# Substitutions in a nanobody against sigma-70 region 2

The target was region 2 of an actinomycete sigma-70 protein, from the family of factors that direct bacterial RNA polymerase to promoters. The site was a mostly helical surface with adjoining loops, and the binder was a 115-residue nanobody (VHH).

Target sequence: MGDLDEAASVFTGVRPRLFGIAYRMLGSASEADGLLQDVWLRWQATDRSVVDNPGAFLATTTTRLAIDELRSARARRETYVGPWLRSRSTPARTRSWVPSAGRRWNSRS

Starting nanobody: EVQLVESGGGLVQAGESLRLSCAASGSISDSDVVGWYRQPPGKQREGVAAIVGEDNTHYAESVKGRFAISKANAKNTVYLQMNSLRPEDTAVYYCKVIRRASAYWGQGTQVTVSS

Predicted structure:
Amino acid sequence: MGDLDEAASVFTGVRPRLFGIAYRMLGSASEADGLLQDVWLRWQATDRSVVDNPGAFLATTTTRLAIDELRSARARRETYVGPWLRSRSTPARTRSWVPSAGRRWNSRS
Amino acid sequence: EVQLVESGGGLVQAGESLRLSCAASGSISDSDVVGWYRQPPGKQREGVAAIVGEDNTHYAESVKGRFAISKANAKNTVYLQMNSLRPEDTAVYYCKVIRRASAYWGQGTQVTVSS
């Protein structure tokens, strides 16, 4: 529990930077919030004792997961067409369940 | 690369239960983040549940107390038990595995809950 509090404090401190990365890549605040939920979960799964620079680690993770998100969304949307056009992510309203300003996820363990 | 295949979706009445399965082509370990996401009709995909490590689970507020995520690493399978289903739970459900900094998605399985 104290370990998760420390992890949450670190994540919260860099969250504005991570959001900026995700938003620039995905083009949607709701998609960026959803991605940051995944980055937070990945941070929890990380052996943080061997991470020399948490900010850099989280920024890299965010960038790579955003790339994966763009590839996944394109694959799903592109299955409709014969001659296909390059698709881009078009925002639709999404409700993120990540605590936006909070220090903790609403978790039950 | 991990390929994921969801199953177990279908049409049910409100109040009933369904169990979704997600079979992975490769091993799943406790260092992976595994989750379920859903896309309701006409809306963006949203997170539903995730499990980190052996038993660290996370749920969207709308499903807490009704849904339970679990995994069987030896079977390379992730489950979502969905109880007390509501029409609002109607969506295509996707599983996702995050390994290191890569994410892998399934194709989705439709869940439709009629009143």

All structures and binding effects here were predicted by a model, and none is an experimental result. Numbering runs sequentially along each chain, without an antibody scheme. Target residues are labelled as such, and all others belong to the nanobody.

The site included acidic target residues (Asp38, Asp47, Asp68, Glu69), basic ones (Arg42, Arg64, Arg76) and nonpolar ones (Leu41, Ala45, Leu65). Each round was built on and compared with the working design, meaning the best so far. Substitutions were discarded unless noted as kept.

## CDR1 and CDR2 around target Leu41 to Asp47

Round 1 combined p.Ser31Arg and p.Val52Ile. Ser31 in CDR1 had hydrogen-bonded through its backbone to target Arg42, while Val52 in CDR2 lay against target Leu41, Gln44 and Ala45. The pair was predicted to boost binding greatly, and both were kept. Arg31 preserved the backbone bond and formed a salt bridge with target Asp47, and Ile52 rested on target Leu41 and Ala45. A long cationic side chain reaching an acid beyond serine's range was a plausible reason, though isoleucine's extra nonpolar bulk may have contributed.

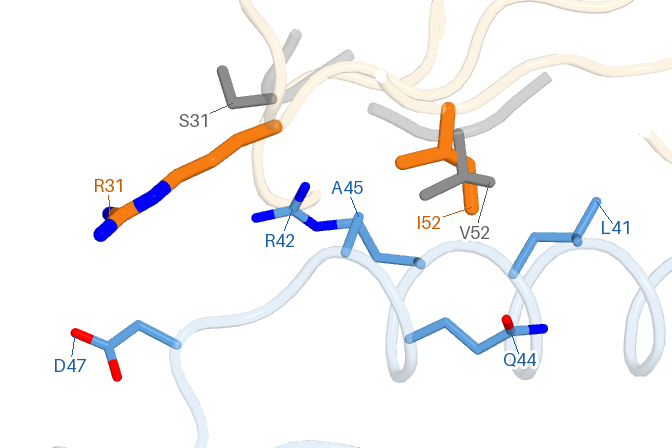
The substitutions p.Ser31Arg and p.Val52Ile near target Leu41, Arg42, Ala45 and Asp47, with old side chains gray, new ones orange and target residues blue. The close-ups each come from a single predicted structure, whose polar contacts are dashed; only those that persist from model to model count as bonds in the text.

## CDR3 and its neighbors along target Asp38 to Asp68

Round 2 made p.Thr57Asp and p.Ala103Tyr. Thr57 in CDR2 had only grazed target Ser107, whereas Ala103 in CDR3 sat against target Asp68 and bonded to it through the backbone. The variant underperformed badly in silico, with no reliable binding geometry. Tyrosine may have been too large for alanine's place, although the new charge at 57 could also have hurt.

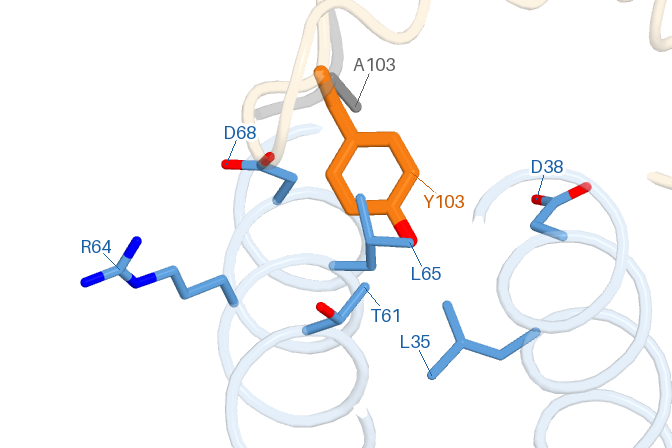
The p.Ala103Tyr substitution overlaid on the earlier pose, near target Arg64, Leu65 and Asp68.

Round 3 tried p.Ala103Ser at that same contact with target Asp68, along with p.Arg99Lys, where arginine had no consistent partner. This variant outperformed the working design in silico and replaced it. Ser103 retained the backbone bond and added a side-chain hydrogen bond to target Asp68, while the backbones of Lys99 and Ile98 bonded to target Arg42. A small hydroxyl suits a nearby carboxylate, but the gain could equally have come from a better-seated loop.

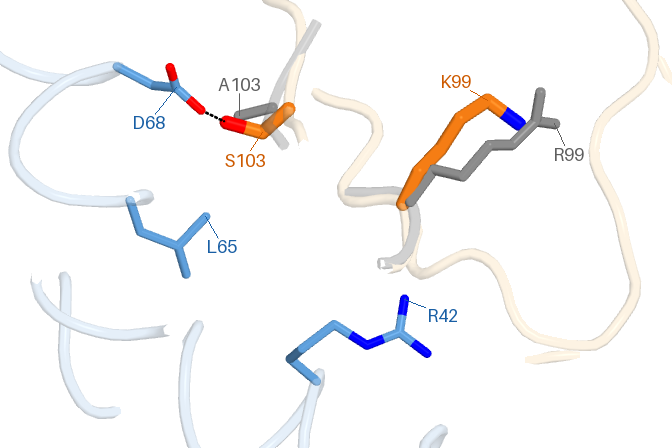
The substitutions p.Ala103Ser and p.Arg99Lys with target Arg42, Leu65 and Asp68.

Round 4 paired p.Val33Arg with p.Lys99His. Val33 in CDR1 had touched target Leu41, and Lys99 had its backbone bond to target Arg42. Predicted binding diminished sharply, and the model could not place the nanobody with confidence. Putting a long, charged residue against a leucine, near a target arginine, was one likely problem.

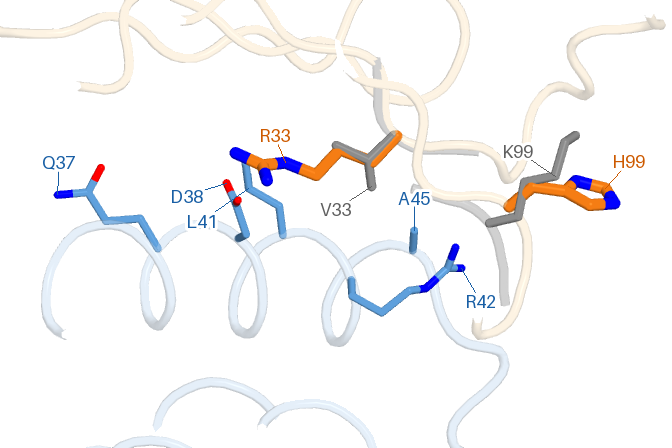
The substitutions p.Val33Arg and p.Lys99His overlaid on the earlier pose, near target Asp38, Leu41 and Arg42.

In round 5 the substitutions were p.Asp32Phe, p.Ile98Leu and p.Ser102Thr. Ile98 had nestled among target Asp38, Arg42 and Leu65, while Asp32 and Ser102 merely brushed target Arg42 and Asp68, respectively. The trio was predicted to diminish binding greatly and yielded no dependable pose. Added bulk at 32 or altered branching in CDR3 might have been responsible.

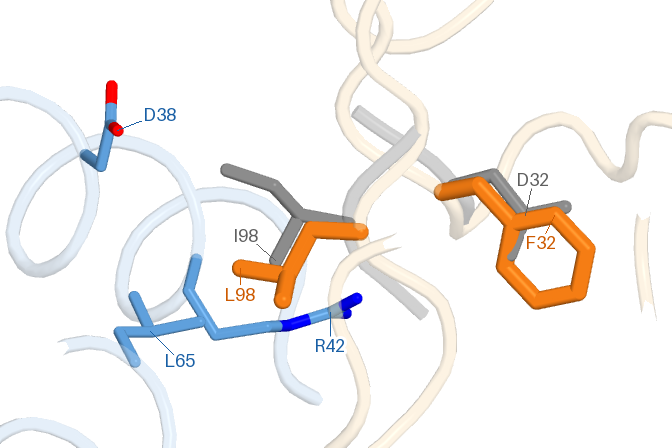
The substitutions p.Ile98Leu and p.Asp32Phe overlaid on the earlier pose, with target Asp38, Arg42 and Leu65.

Round 6 introduced p.Ile98Glu, p.Lys99Gln and p.Ser103Tyr, replacing both CDR3 residues bonded to target Arg42 and the one bonded to target Asp68. It underperformed by a wide margin in silico, and its placement was uncertain. Glutamate would have brought a like charge toward target Asp38 and given up nonpolar contact with target Leu65, while tyrosine again added bulk at 103.

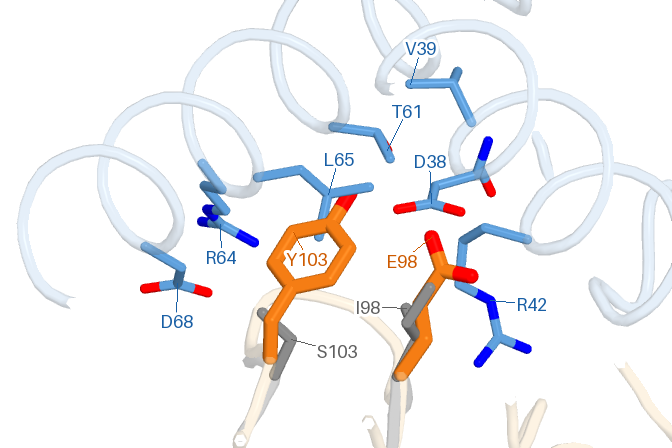
The substitutions p.Ile98Glu and p.Ser103Tyr overlaid on the earlier pose, near target Asp38, Arg42, Leu65 and Asp68.

Round 7 made p.Lys96Leu and p.Ser103Phe. Lys96 in CDR3 had formed a salt bridge with target Asp38, and Ser103 had hydrogen-bonded to target Asp68. A large drop in binding was predicted, and no trustworthy complex emerged. Neither nonpolar side chain could have satisfied a carboxylate as its predecessor did.

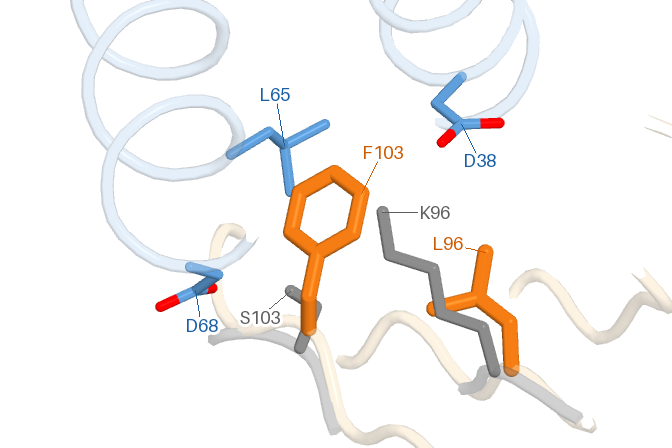
The substitutions p.Lys96Leu and p.Ser103Phe overlaid on the earlier pose, with target Asp38, Leu65 and Asp68.

Round 8 combined p.Asp32Trp, at the light contact with target Arg42, and p.Lys96Phe, at the salt bridge to target Asp38. The variant underperformed heavily in silico, again without a settled pose. Losing the lysine's charge was a suspect shared with round 7, though tryptophan may also have crowded CDR1.

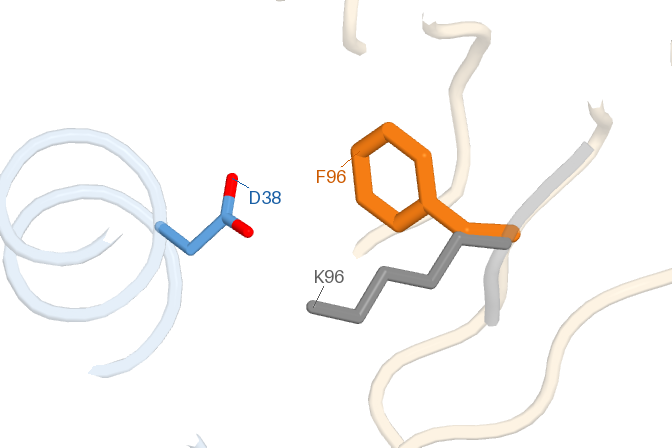
The p.Lys96Phe substitution overlaid on the earlier pose, beside target Asp38.

Round 9 brought p.Lys99Tyr and p.Ala101Asp. Lys99 had bonded to target Arg42, and Ala101 had skimmed target Arg64. Together they were predicted to diminish binding substantially. Tyr99 found no stable partner, and Asp101 only grazed target Arg42, Arg64 and Asp68. Arg31 and Ile98 lost their backbone bonds to target Arg42, a loss that apparently outweighed a new bond there from Arg100 and a renewed salt bridge between Arg31 and target Asp47.

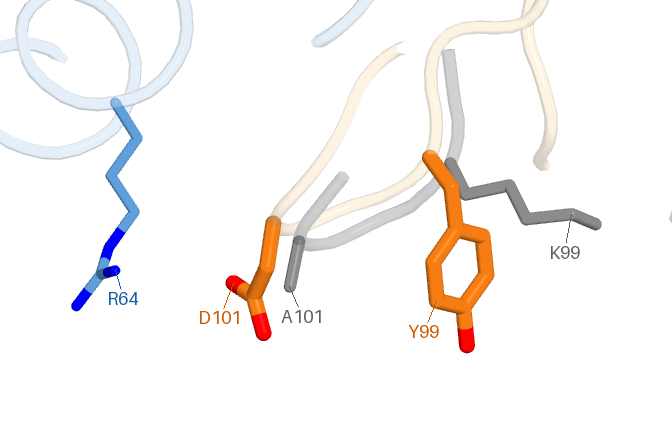
The substitutions p.Ala101Asp and p.Lys99Tyr, shown with target Arg64.

## CDR2 at target Leu41, with CDR1 and CDR3

Round 10 tested p.Ala50Val and p.Ser103Gln. Ala50 in CDR2 had been at the fringe of target Leu41, and Ser103 was bonded to target Asp68. The pair underperformed severely in silico. The nanobody docked differently, with its Val50 against target Val50 and Gln103 against target Ala45, suggesting that one or both larger side chains fitted the original arrangement poorly.

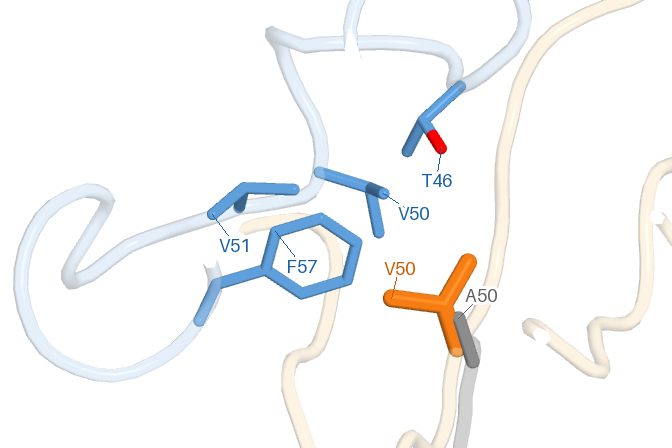
The p.Ala50Val substitution near target Thr46, Val50, Val51 and Phe57.

Round 11 joined p.Ile52Leu to p.Lys99Asn. Ile52 had covered target Leu41 and Ala45, and the Lys99 backbone had engaged target Arg42. Modelled binding diminished greatly. Yet Leu52 held both contacts and added target Gln44, and Asn99 preserved the backbone bond. Arg31 did come away from target Asp47, but the contacts explained little of so large a loss.

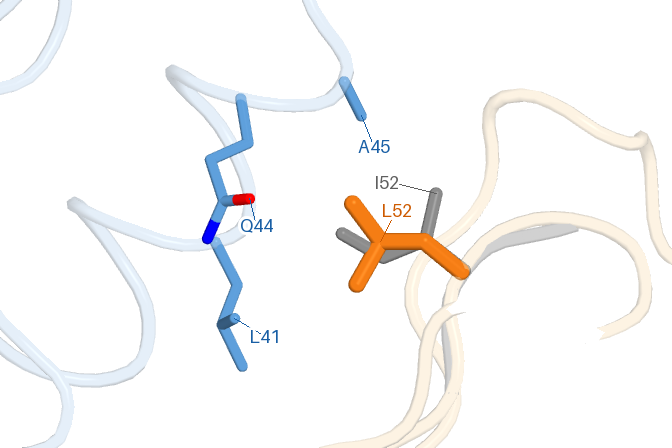
The p.Ile52Leu substitution with target Leu41, Gln44 and Ala45.

Round 12 repeated p.Ile52Leu with p.Ala101Arg, where alanine had lightly touched target Arg64. This too underperformed markedly in silico, and the model found no convincing pose. Arg101 might have been repelled by target Arg64, although the recurring leucine was also suspect.

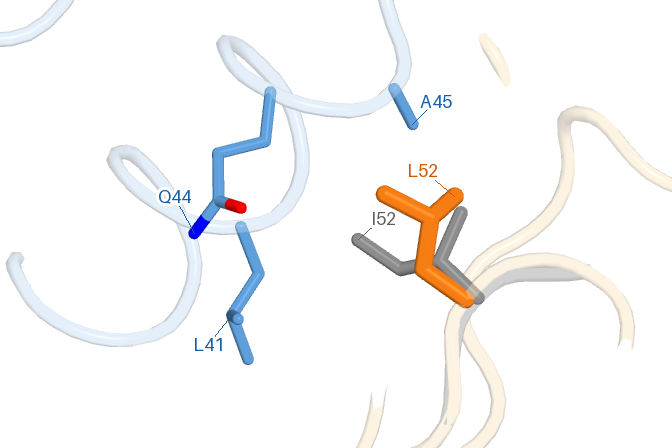
The p.Ile52Leu substitution overlaid on the earlier pose, near target Leu41, Gln44 and Ala45.

Round 13 comprised p.Arg31Lys, p.Ile98Leu and p.Ala101Asp. In the working design, Arg31 bonded to target Arg42 and the target Ala45 backbone and leaned on target Asp47. Ile98 lay among target Asp38, Arg42 and Leu65, and Ala101 skimmed target Arg64. The set was predicted to diminish binding, though less drastically than in round 12.

Leu98 reproduced isoleucine's contacts and Asp101 remained peripheral, but Lys31 retained only the backbone bond, perhaps for want of arginine's broad guanidinium group. The pose shifted, costing the Lys99 bond to target Arg42, the packing of framework Tyr37 against target Asp38, and the salt bridge from framework Arg45 to target Glu69.

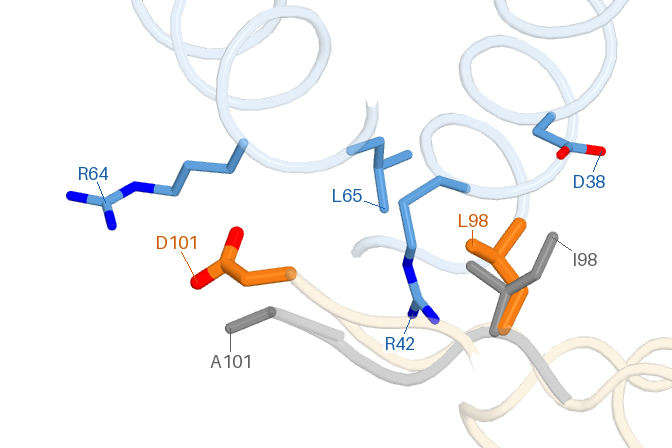
The substitutions p.Ile98Leu and p.Ala101Asp with target Asp38, Arg42, Arg64 and Leu65.

Round 14 combined p.Arg31Ile and p.Ile52Leu, changing residues that had touched target Arg42, Ala45 and Asp47, and target Leu41 and Ala45, respectively. The variant underperformed by far in silico. In a shifted pose, Leu52 again added target Gln44, but Ile31 had no lasting contact. Asp32 gained a salt bridge to target Arg42, while Ile98 and Lys99 lost their bonds to it. Removing arginine's polar reach probably loosened this edge of the interface, although leucine's share was unresolved.

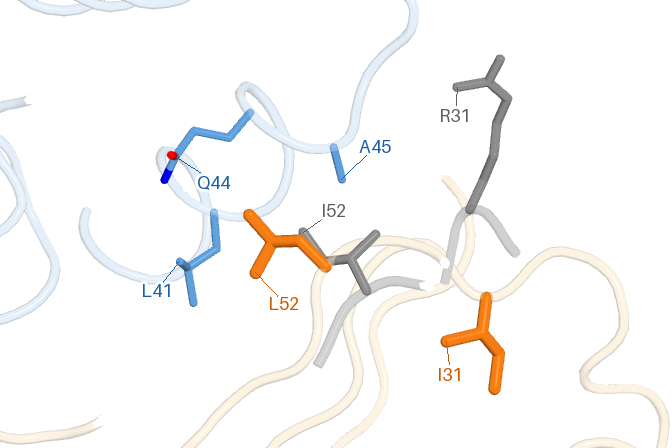
The substitutions p.Ile52Leu and p.Arg31Ile, shown with target Leu41, Gln44 and Ala45.

Round 15 made p.Ala50Phe, p.Ile52Asp and p.His58Phe, all in CDR2. Ile52 and His58 had pressed against target Leu41, with Ala50 at its margin. A steep fall in binding was predicted, and the complex could not be modelled reliably. Aspartate would have put charge on a nonpolar patch, and the phenylalanines may have overfilled it.

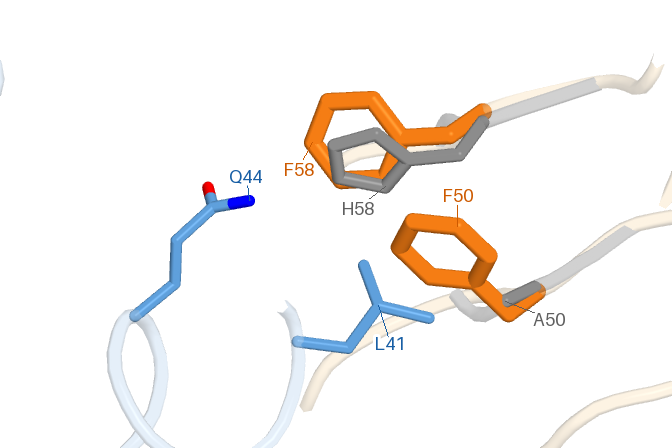
The substitutions p.His58Phe and p.Ala50Phe overlaid on the earlier pose, with target Leu41 and Gln44.

Round 16 tried p.His58Arg and p.Lys99Arg, at the contacts with target Leu41 and Arg42, respectively. The pair strongly underperformed in silico. Arg58 left target Leu41, lay against target Trp105, and hydrogen-bonded to target Gln44 and the target Ser107 backbone. Arg99 had no regular partner, and the backbone bond to target Arg42 passed from Ile98 to Arg100. That reversed the rearrangement of round 3, hinting that residue 99 influenced how the loop sat.

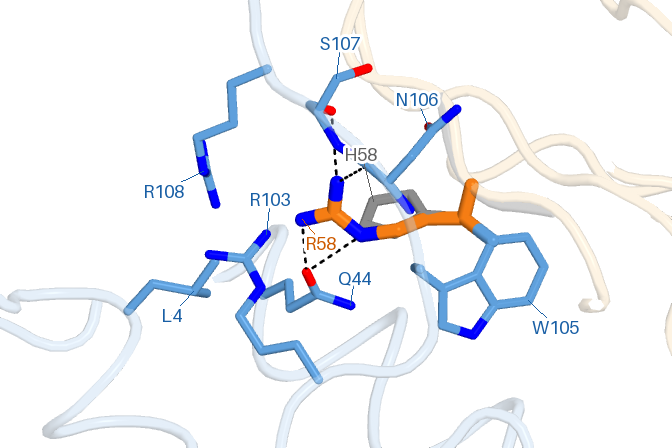
The p.His58Arg substitution near target Gln44, Trp105 and Ser107.

## CDR3 beside target Arg64 and Asp68

Round 17 paired p.Asp32Tyr with p.Ala101Phe, whose predecessors had only brushed target Arg42 and Arg64, respectively. They were predicted to diminish binding greatly. Tyr32 made no steady contact, while Phe101 settled against target Phe57, Thr61 and Arg64. The pose shifted, Arg31 left target Asp47, and Arg31 and Ile98 lost their bonds to target Arg42 as Arg100 gained one. The new aromatic contact seemed to come at the expense of established ones.

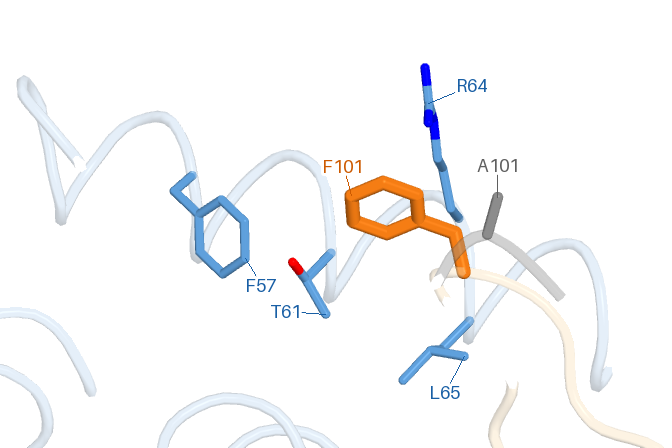
The p.Ala101Phe substitution with target Phe57, Thr61, Arg64 and Leu65.

Round 18 made p.Lys96Asn, at the salt bridge to target Asp38, and p.Ser102Ala, at a faint contact with target Asp68. In silico, the variant underperformed by a large margin. The nanobody adopted another pose, in which neither new residue held a contact. Short, neutral asparagine probably could not stand in for lysine's reach and charge.

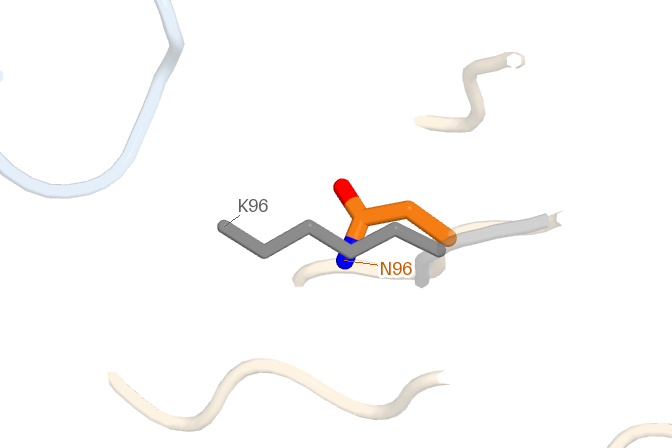
The p.Lys96Asn substitution, with no target residue close enough to be drawn.

Round 19 combined p.Arg100Glu, p.Ala101Thr and p.Ser102Gly. The old residues had only grazed target Arg42, Arg64 and Asp68, respectively. The trio was predicted to boost binding and was kept. The new residues touched the same partners just as lightly, and Lys99 lost its backbone bond, so the contacts did not explain the gain. Glutamate may have eased repulsion near the target's arginines, or glycine may have relaxed the turn.

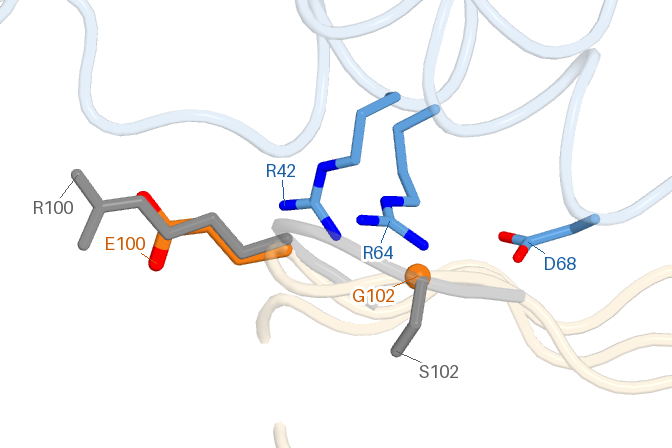
The substitutions p.Arg100Glu and p.Ser102Gly with target Arg42, Arg64 and Asp68.

## The whole interface

The best design overall came from round 19 and also carried the substitutions of rounds 1 and 3. It far outperformed the starting nanobody in silico, and its interface was modelled with confidence.

Final nanobody: EVQLVESGGGLVQAGESLRLSCAASGSISDRDVVGWYRQPPGKQREGVAAIIGEDNTHYAESVKGRFAISKANAKNTVYLQMNSLRPEDTAVYYCKVIKETGSYWGQGTQVTVSS

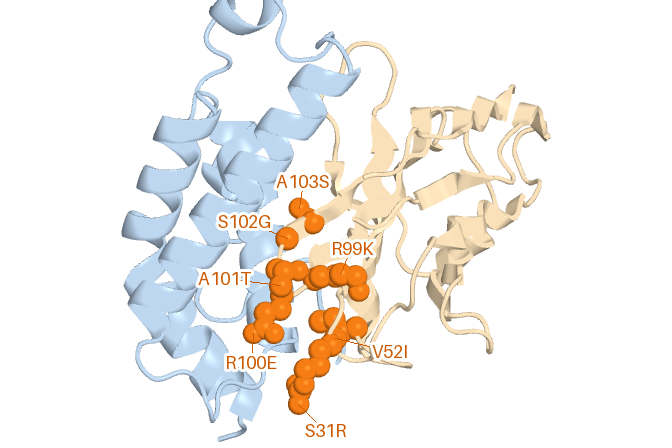
The final complex, with the target pale blue, the nanobody pale orange and the side chains that differ from the start as orange spheres.

Because every round changed several residues, the preferences at single positions remained inferences. The predictions favored matched partners for the target's acids: lysine at 96 for target Asp38, a small hydroxyl at 103 for target Asp68, and arginine at 31, reaching target Ala45 and Asp47. Framework residues extended the pattern, with Tyr37 bonded to target Asp38, and Arg45 and Trp105 engaging target Glu69.

They also favored modest nonpolar side chains at the center, with Val33 and Ile52 over target Leu41 and Ala45, His58 alongside, and Ile98 against target Leu65. Backbone bonds from positions 31 and 98 to target Arg42 were often lost in poorer variants. Lysine was favored at 99, and Glu100, Thr101 and Gly102 as a group.

The predictions disfavored variants with an uncharged residue at 96, aromatics at 32, large residues at 103, extra bulk at 50, leucine at 52, or charge at 33, 52, 98 or 101. Above all, they argued against gaining a peripheral contact at the cost of the existing hold on target Asp38, Arg42 and Asp68.